# Tuning a minibinder against a Fibrobacteraceae DUF2442 protein

Our target is a DUF2442 domain-containing protein from Fibrobacteraceae, possibly just one domain of it, and our starting design is a 77-residue minibinder. Nothing here has been measured: every structure and every effect on binding comes from a model.

Target: MNEITEKDVKRLWVEKDAVCVELKDGRIGRELIRDYEPLRKATRKQLENCRVDCDGVWFDDLDEGLDLSGFFSPKKTNPIGRIFWLFPELNASAFARRLGIPQPLFAAYVNGTKKPSSARKKLIDEELRRIGRELLKTVA

Starting design: PSPELEELARRKKKLFKSSVIRQGATSAEELQVIADEMVREFGAALERKTGGPLDAEERAVVEEFRRMLEEYIAENQ

Predicted starting complex, target first:
Amino acid sequence: MNEITEKDVKRLWVEKDAVCVELKDGRIGRELIRDYEPLRKATRKQLENCRVDCDGVWFDDLDEGLDLSGFFSPKKTNPIGRIFWLFPELNASAFARRLGIPQPLFAAYVNGTKKPSSARKKLIDEELRRIGRELLKTVA
Amino acid sequence: PSPELEELARRKKKLFKSSVIRQGATSAEELQVIADEMVREFGAALERKTGGPLDAEERAVVEEFRRMLEEYIAENQ
Repeated sequence: MNEITEKDVKRLWVEKDAVCVELKDGRIGRELIRDYEPLRKATRKQLENCRVDCDGVWFDDLDEGLDLSGFFSPKKTNPIGRIFWLFPELNASAFARRLGIPQPLFAAYVNGTKKPSSARKKLIDEELRRIGRELLKTVA
Repeated sequence: PSPELEELARRKKKLFKSSVIRQGATSAEELQVIADEMVREFGAALERKTGGPLDAEERAVVEEFRRMLEEYIAENQ
């Protein structure tokens, strides 16, 4: 379920540091205001003047929008999730299995709800590097 | 293309830019993955709105949207 649209949204509101969306299924997603320059520079009233329309949250006073799916997708502070988002060809479940990581736990790493320990992060990074090296040997 | 379709494409490009910022994507490859998904989502959203396959005008708007994103990617290398 990679696409979220207006029909899935129950509630939209703005907190001090984030724009927040609640889905009808109960999930709550947040986008940090400081991550987006136009939002960082906006007044509180401009930020609160927002609406959901189709596939985005729109700030009409700013002529800016945030992708709705982005509220529930990996953040730049989640490099593991970013890899599997950029490369959907990689099977996250199979990747987790090879490393001996329970699939639900790895799914939480990918979606950003949990962070791996430093040791587990190293294991994940080394496996990604190994895959890359093997791919290069095959095409070369 | 109708003004409504042009506005939808313009808005979708804004959503593409926000997604690029959120993910910290910088390489052409990273940007293209995001762009491909956005183009697919845009086409699917138009089909849902109209309830059927895209007509010629809608296909042209999706194609122009793809071109705009690819131009953005090229300019941001």

The binder's first helix lies across the target's strands. Binder residues R10, R11, K12 and K14 pair with the target's acidic D63, D53, D55 and E64, while binder L15 rests against target W58 and L66. Further along, binder R22 reaches the target loop around K75. From the second helix, R48 pairs with target E3.

Each design below makes substitutions in the best binder so far, which we call the parent.

## 1. What do R11K and I21T do together?

Prediction: The pair is predicted to be tolerated, and the parent stays. On the first helix, lysine keeps the arginine's salt bridge to target D53 and its packing on W58. Threonine touches target Y36, as isoleucine does. With these contacts preserved, an even result makes sense.

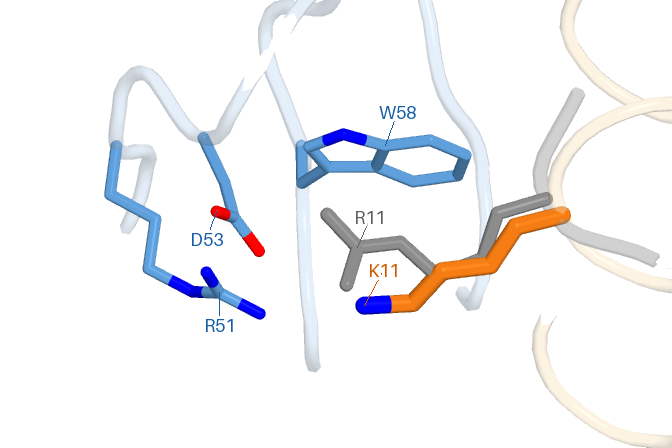
R11K beside target R51, D53 and W58, with the old side chain gray, the new one orange and target residues blue. Throughout, dashed lines are the polar contacts of just the one model drawn; the text goes by what most predictions agree on, which may be fewer bonds.

## 2. How does E41N fare on the second helix?

Prediction: E41N leaves predicted binding about level, so it is not adopted. The glutamate only grazes target E3. Asparagine removes a negative charge and rests against E3, but the binder also shifts position, with no net benefit.

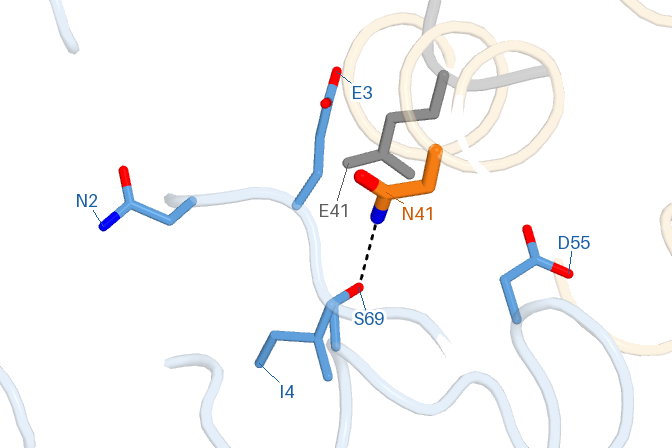
E41N near target E3, D55 and S69.

## 3. What happens with R11W and K14R?

Prediction: This design is predicted to bind worse and is dropped. In the parent, R11 pairs with target D53 and K14 with target D63 and E64, and both lean on the target's W58. The variant cannot be placed reliably, and this design alone cannot say which substitution is responsible.

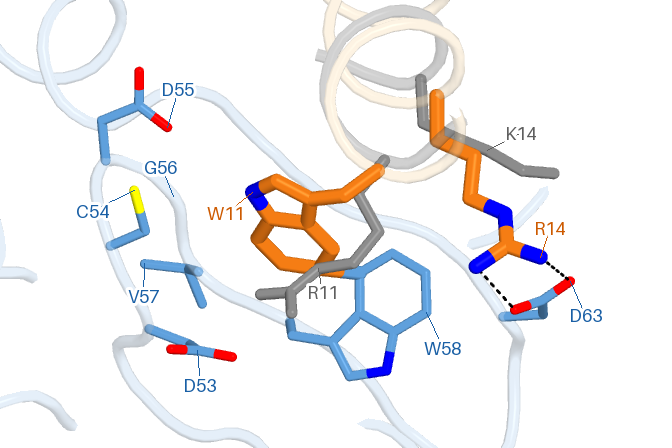
R11W and K14R near target D53, W58 and D63.

## 4. What about L31F with E41K?

Prediction: The combination is predicted to be advantageous and becomes the parent. Both positions are on the second helix, where neither leucine nor phenylalanine at 31 touches the target consistently. K41 replaces a glancing contact with a salt bridge to target D67 and a hydrogen bond to S69. Binder S19 also gains a hydrogen bond to D67. A positive charge plausibly suits this acidic patch, though the two substitutions are not tested separately.

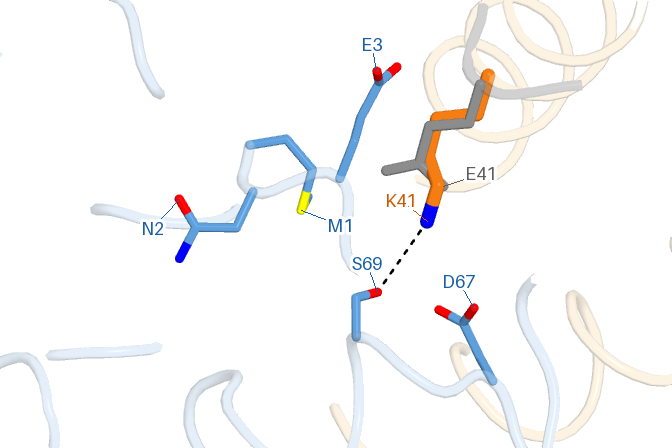
E41K near target E3, D67 and S69.

## 5. How does the interface respond to R10F?

Prediction: R10F is predicted to be severely damaging and is discarded. The arginine forms a salt bridge with target D63, which a neutral ring cannot supply. The model finds no dependable placement for the variant.

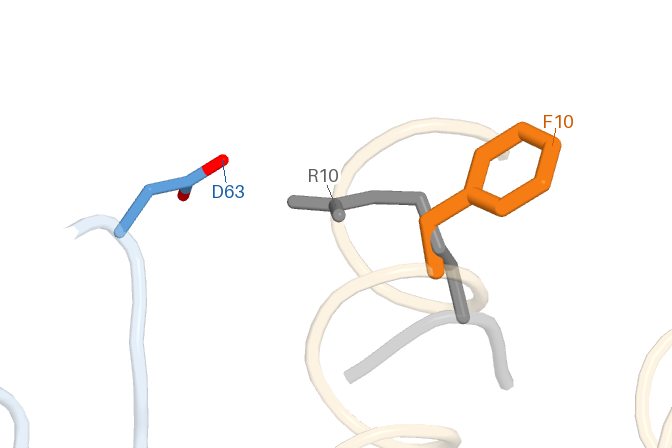
R10F beside target D63.

## 6. What does R40Y change?

Prediction: With R40Y, the design is predicted to bind worse, so the parent stands. On the second helix, R40 pairs with target E3, whereas tyrosine makes no lasting contact. Binder S19 also loses its hydrogen bond to target D67. The missing charge pair is a likely contributor.

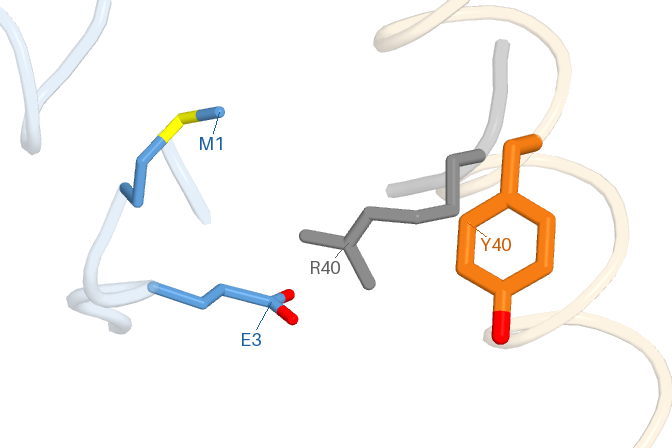
R40Y near target M1 and E3.

## 7. Where does K41D take us?

Prediction: K41D is predicted to bind far worse and is set aside. The lysine bonds to target D67 and S69, while the variant has no reliable placement. Aspartate would probably repel D67. Still, the starting design manages with glutamate here, so charge may be only part of the story.

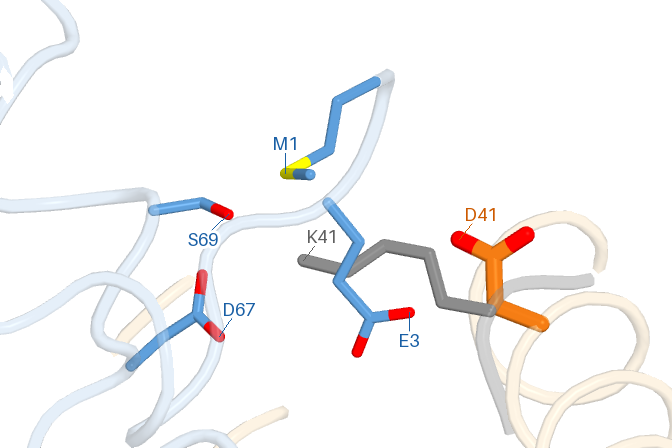
K41D near target E3, D67 and S69.

## 8. What is the effect of R11Q?

Prediction: R11Q is predicted to be heavily damaging, and we keep the parent. Glutamine still touches target W58 and avoids placing a positive charge near target R51, but it gives up the salt bridge to D53. That attraction appears to outweigh the nearby repulsion.

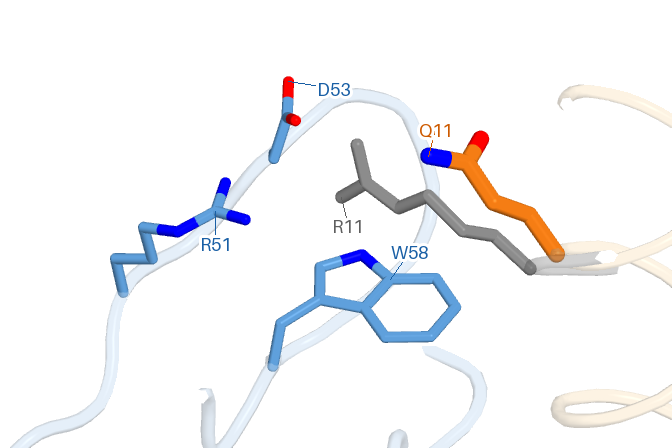
R11Q beside target R51, D53 and W58.

## 9. How does R10K compare with the parent?

Prediction: R10K is predicted to bind much worse and goes no further. Although it keeps the charge that pairs with target D63, the complex cannot be modelled with confidence. Since phenylalanine also fares badly here, the site may need arginine's reach and its broad, hydrogen-bonding tip.

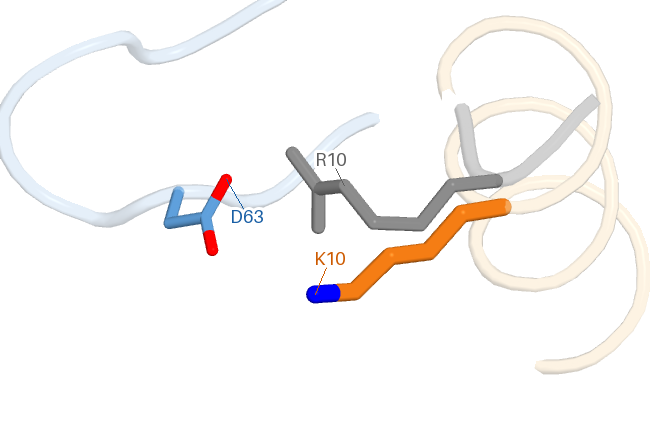
R10K beside target D63.

## 10. What does A44I do on the second helix?

Prediction: A44I is predicted to be damaging, leaving the parent in place. Alanine only brushes target E3, and isoleucine packs against it. However, binder R48 loses its salt bridge to E3, and binder S19 its hydrogen bond to target D67. Greasy bulk beside a charged residue seems a poor trade for these polar contacts.

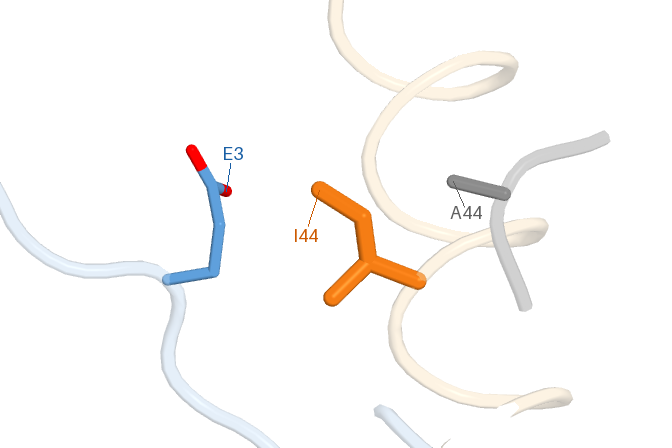
A44I beside target E3.

## 11. What does R11W do on its own?

Prediction: Alone, R11W is predicted to bind far worse and is rejected. Tryptophan cannot replace the salt bridge to target D53, and no trustworthy placement emerges. This substitution could account for the result of design 3, leaving the effect of K14R unknown.

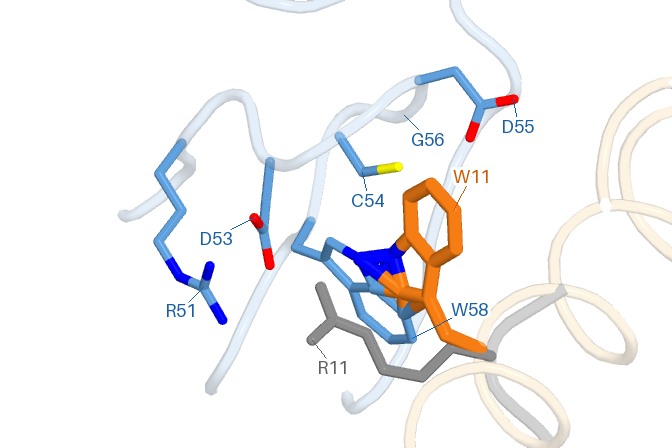
R11W near target R51, D53 and W58.

## 12. How does L15F play out?

Prediction: L15F is predicted to bind better, giving us a new parent. Like leucine, phenylalanine lies against target G56, W58, G65, L66 and D67, though it lets go of D55. Glycines have no side chain, so they may leave room for a broad ring to settle beside the tryptophan. Nearby, binder K12 gains packing on target C54, and binder K14 a salt bridge to target D63.

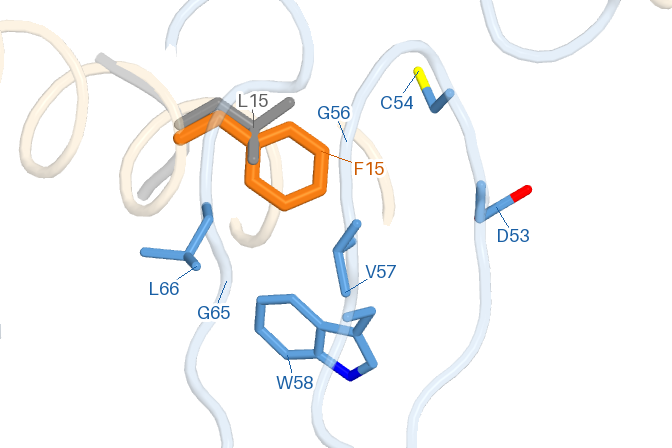
L15F among target G56, W58, G65 and L66.

## 13. What comes of pairing R11G with K41F?

Prediction: Together they are predicted to be very damaging, and neither is kept. Glycine loses the salt bridge to target D53 and hardly reaches W58. Phenylalanine exchanges the salt bridge to target D67 for packing on E3 and S69. Binder R10 also parts from target D63. Lost charge pairing probably matters, but the cost cannot be split between the substitutions.

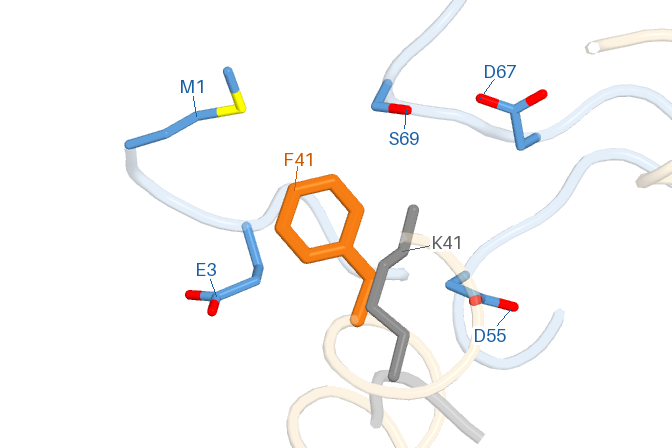
K41F near target E3, D67 and S69.

## 14. How do R40P and R48K fare?

Prediction: This pair is predicted to bind much worse, so the parent remains. Proline gives up the salt bridge to target E3 and may distort the second helix. R48 pairs with target E6 and D55 in the parent, whereas lysine only skims target K7. Either change could drive the decline.

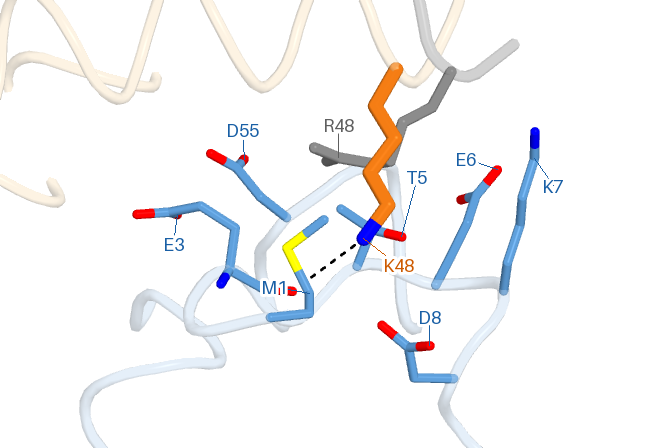
R48K near target E6, K7 and D55.

## 15. What happens when F15L meets E30S?

Prediction: The design is predicted to bind far worse and is not carried forward. It removes the ring beside target W58 and the glutamate that pairs with target R82, and its placement becomes uncertain. Earlier parents dock with leucine at 15, which casts suspicion on E30S, but that substitution is never tested alone.

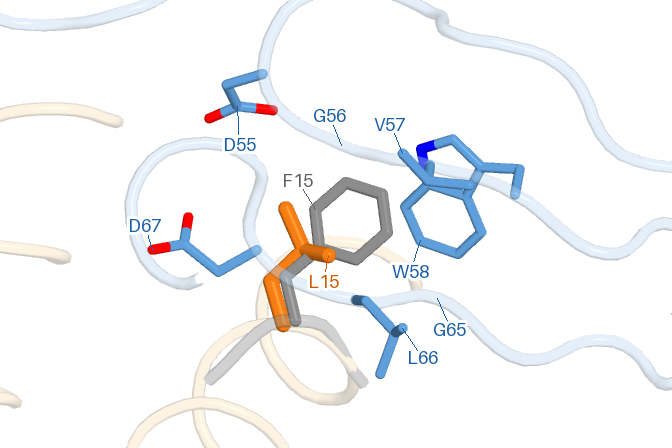
F15L among target G56, W58, G65 and L66.

## 16. What does K12Y do on the first helix?

Prediction: K12Y is predicted to be advantageous, and this design takes over as parent. Lysine touches target C54 and hydrogen-bonds to its backbone. Tyrosine packs against both C54 and D55, hydrogen-bonding to D55's backbone and side chain. Binder F15 also gains contact with D55. A ring with a polar tip seems well matched to this target loop.

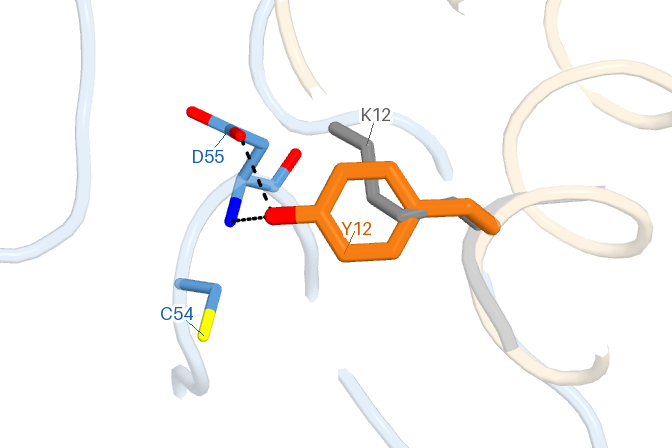
K12Y beside target C54 and D55.

## 17. What about L8Y with R22L?

Prediction: These substitutions are predicted to be tolerated, without displacing the parent. Tyrosine turns a faint contact with target C54 into packing. Leucine gives up R22's salt bridge to target E31 and its hydrogen bonds to the backbone of R30, G70, S73 and K76, settling against target D35 and Y36. The new packing may offset those losses, though the individual effects are unknown.

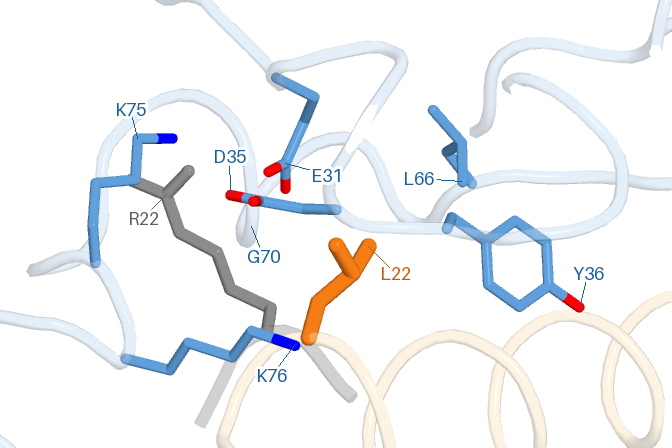
R22L near target E31, D35, Y36 and K75.

## 18. How does S18N compare?

Prediction: Predicted binding is essentially unchanged with S18N, so we retain serine. Both residues touch target L66. Asparagine swaps a hydrogen bond to the backbone of target D67 for bonds to E64 and the backbone of G65, and it reaches Y36. Meanwhile, binder Y12 loses its hydrogen bonds to target D55. The gains and losses appear to cancel.

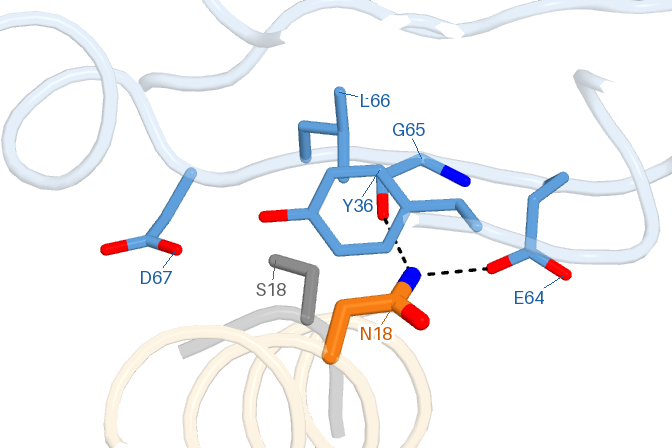
S18N near target Y36, E64, G65 and D67.

## 19. What does I21T do by itself?

Prediction: I21T is predicted to bind worse and is left out. Threonine still touches target Y36, but neighboring binder R22 loses its hydrogen bonds to the backbone of target G70 and S73, while gaining a salt bridge to D67. The same substitution is tolerated alongside R11K in design 1, so its cost may depend on the surrounding sequence.

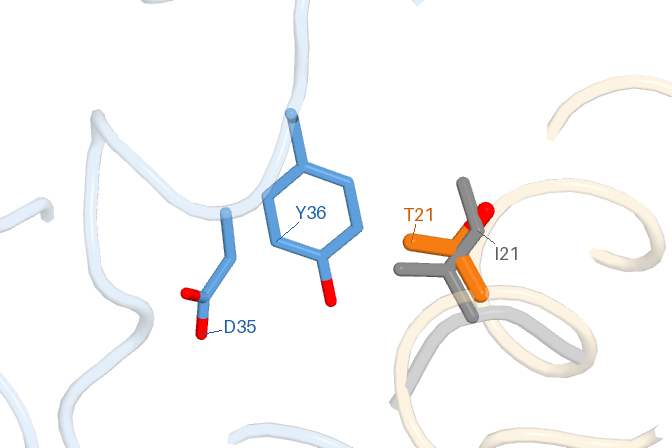
I21T near target D35 and Y36.

## What does this target want from a binder?

The best binder is design 16, carrying K12Y, L15F, L31F and E41K. It is predicted to bind far better than the starting design, with a confidently modelled interface.

Final design: PSPELEELARRYKKFFKSSVIRQGATSAEEFQVIADEMVRKFGAALERKTGGPLDAEERAVVEEFRRMLEEYIAENQ

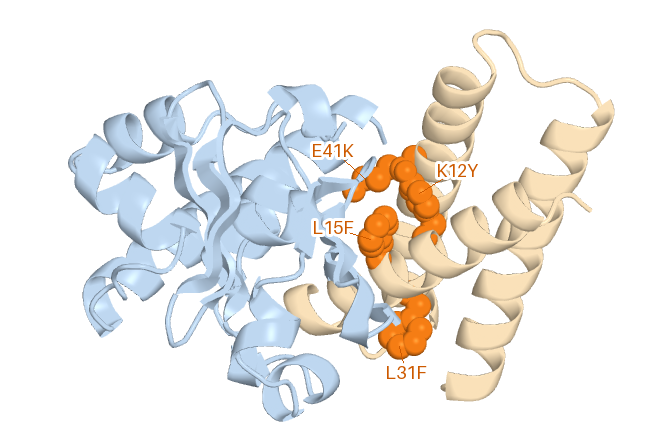
The final complex, with the target pale blue, the binder pale orange and side chains that differ from the start shown as orange spheres.

The predictions favor a first helix that combines aromatic packing with positive charge. Phenylalanine at 15 suits the patch around target W58, and tyrosine at 12 suits the target's C54 and D55. Position 10 favors arginine specifically, facing target D63, while position 11 appears to accept arginine or lysine opposite target D53. Binder K14 completes this group by pairing with target E64. Further along, serine or asparagine works at 18, isoleucine is the safer choice at 21, and R22 can be replaced, at least alongside L8Y.

On the second helix, the predictions favor lysine at 41 facing target D67, arginine at 40 and alanine at 44. Binder E30 and R48, which pair with target R82 and D55, are worth keeping, although the evidence comes only from paired substitutions. The changes to avoid are removing the charge at 10, 11 or 40, putting aspartate at 41, and adding greasy bulk beside target E3.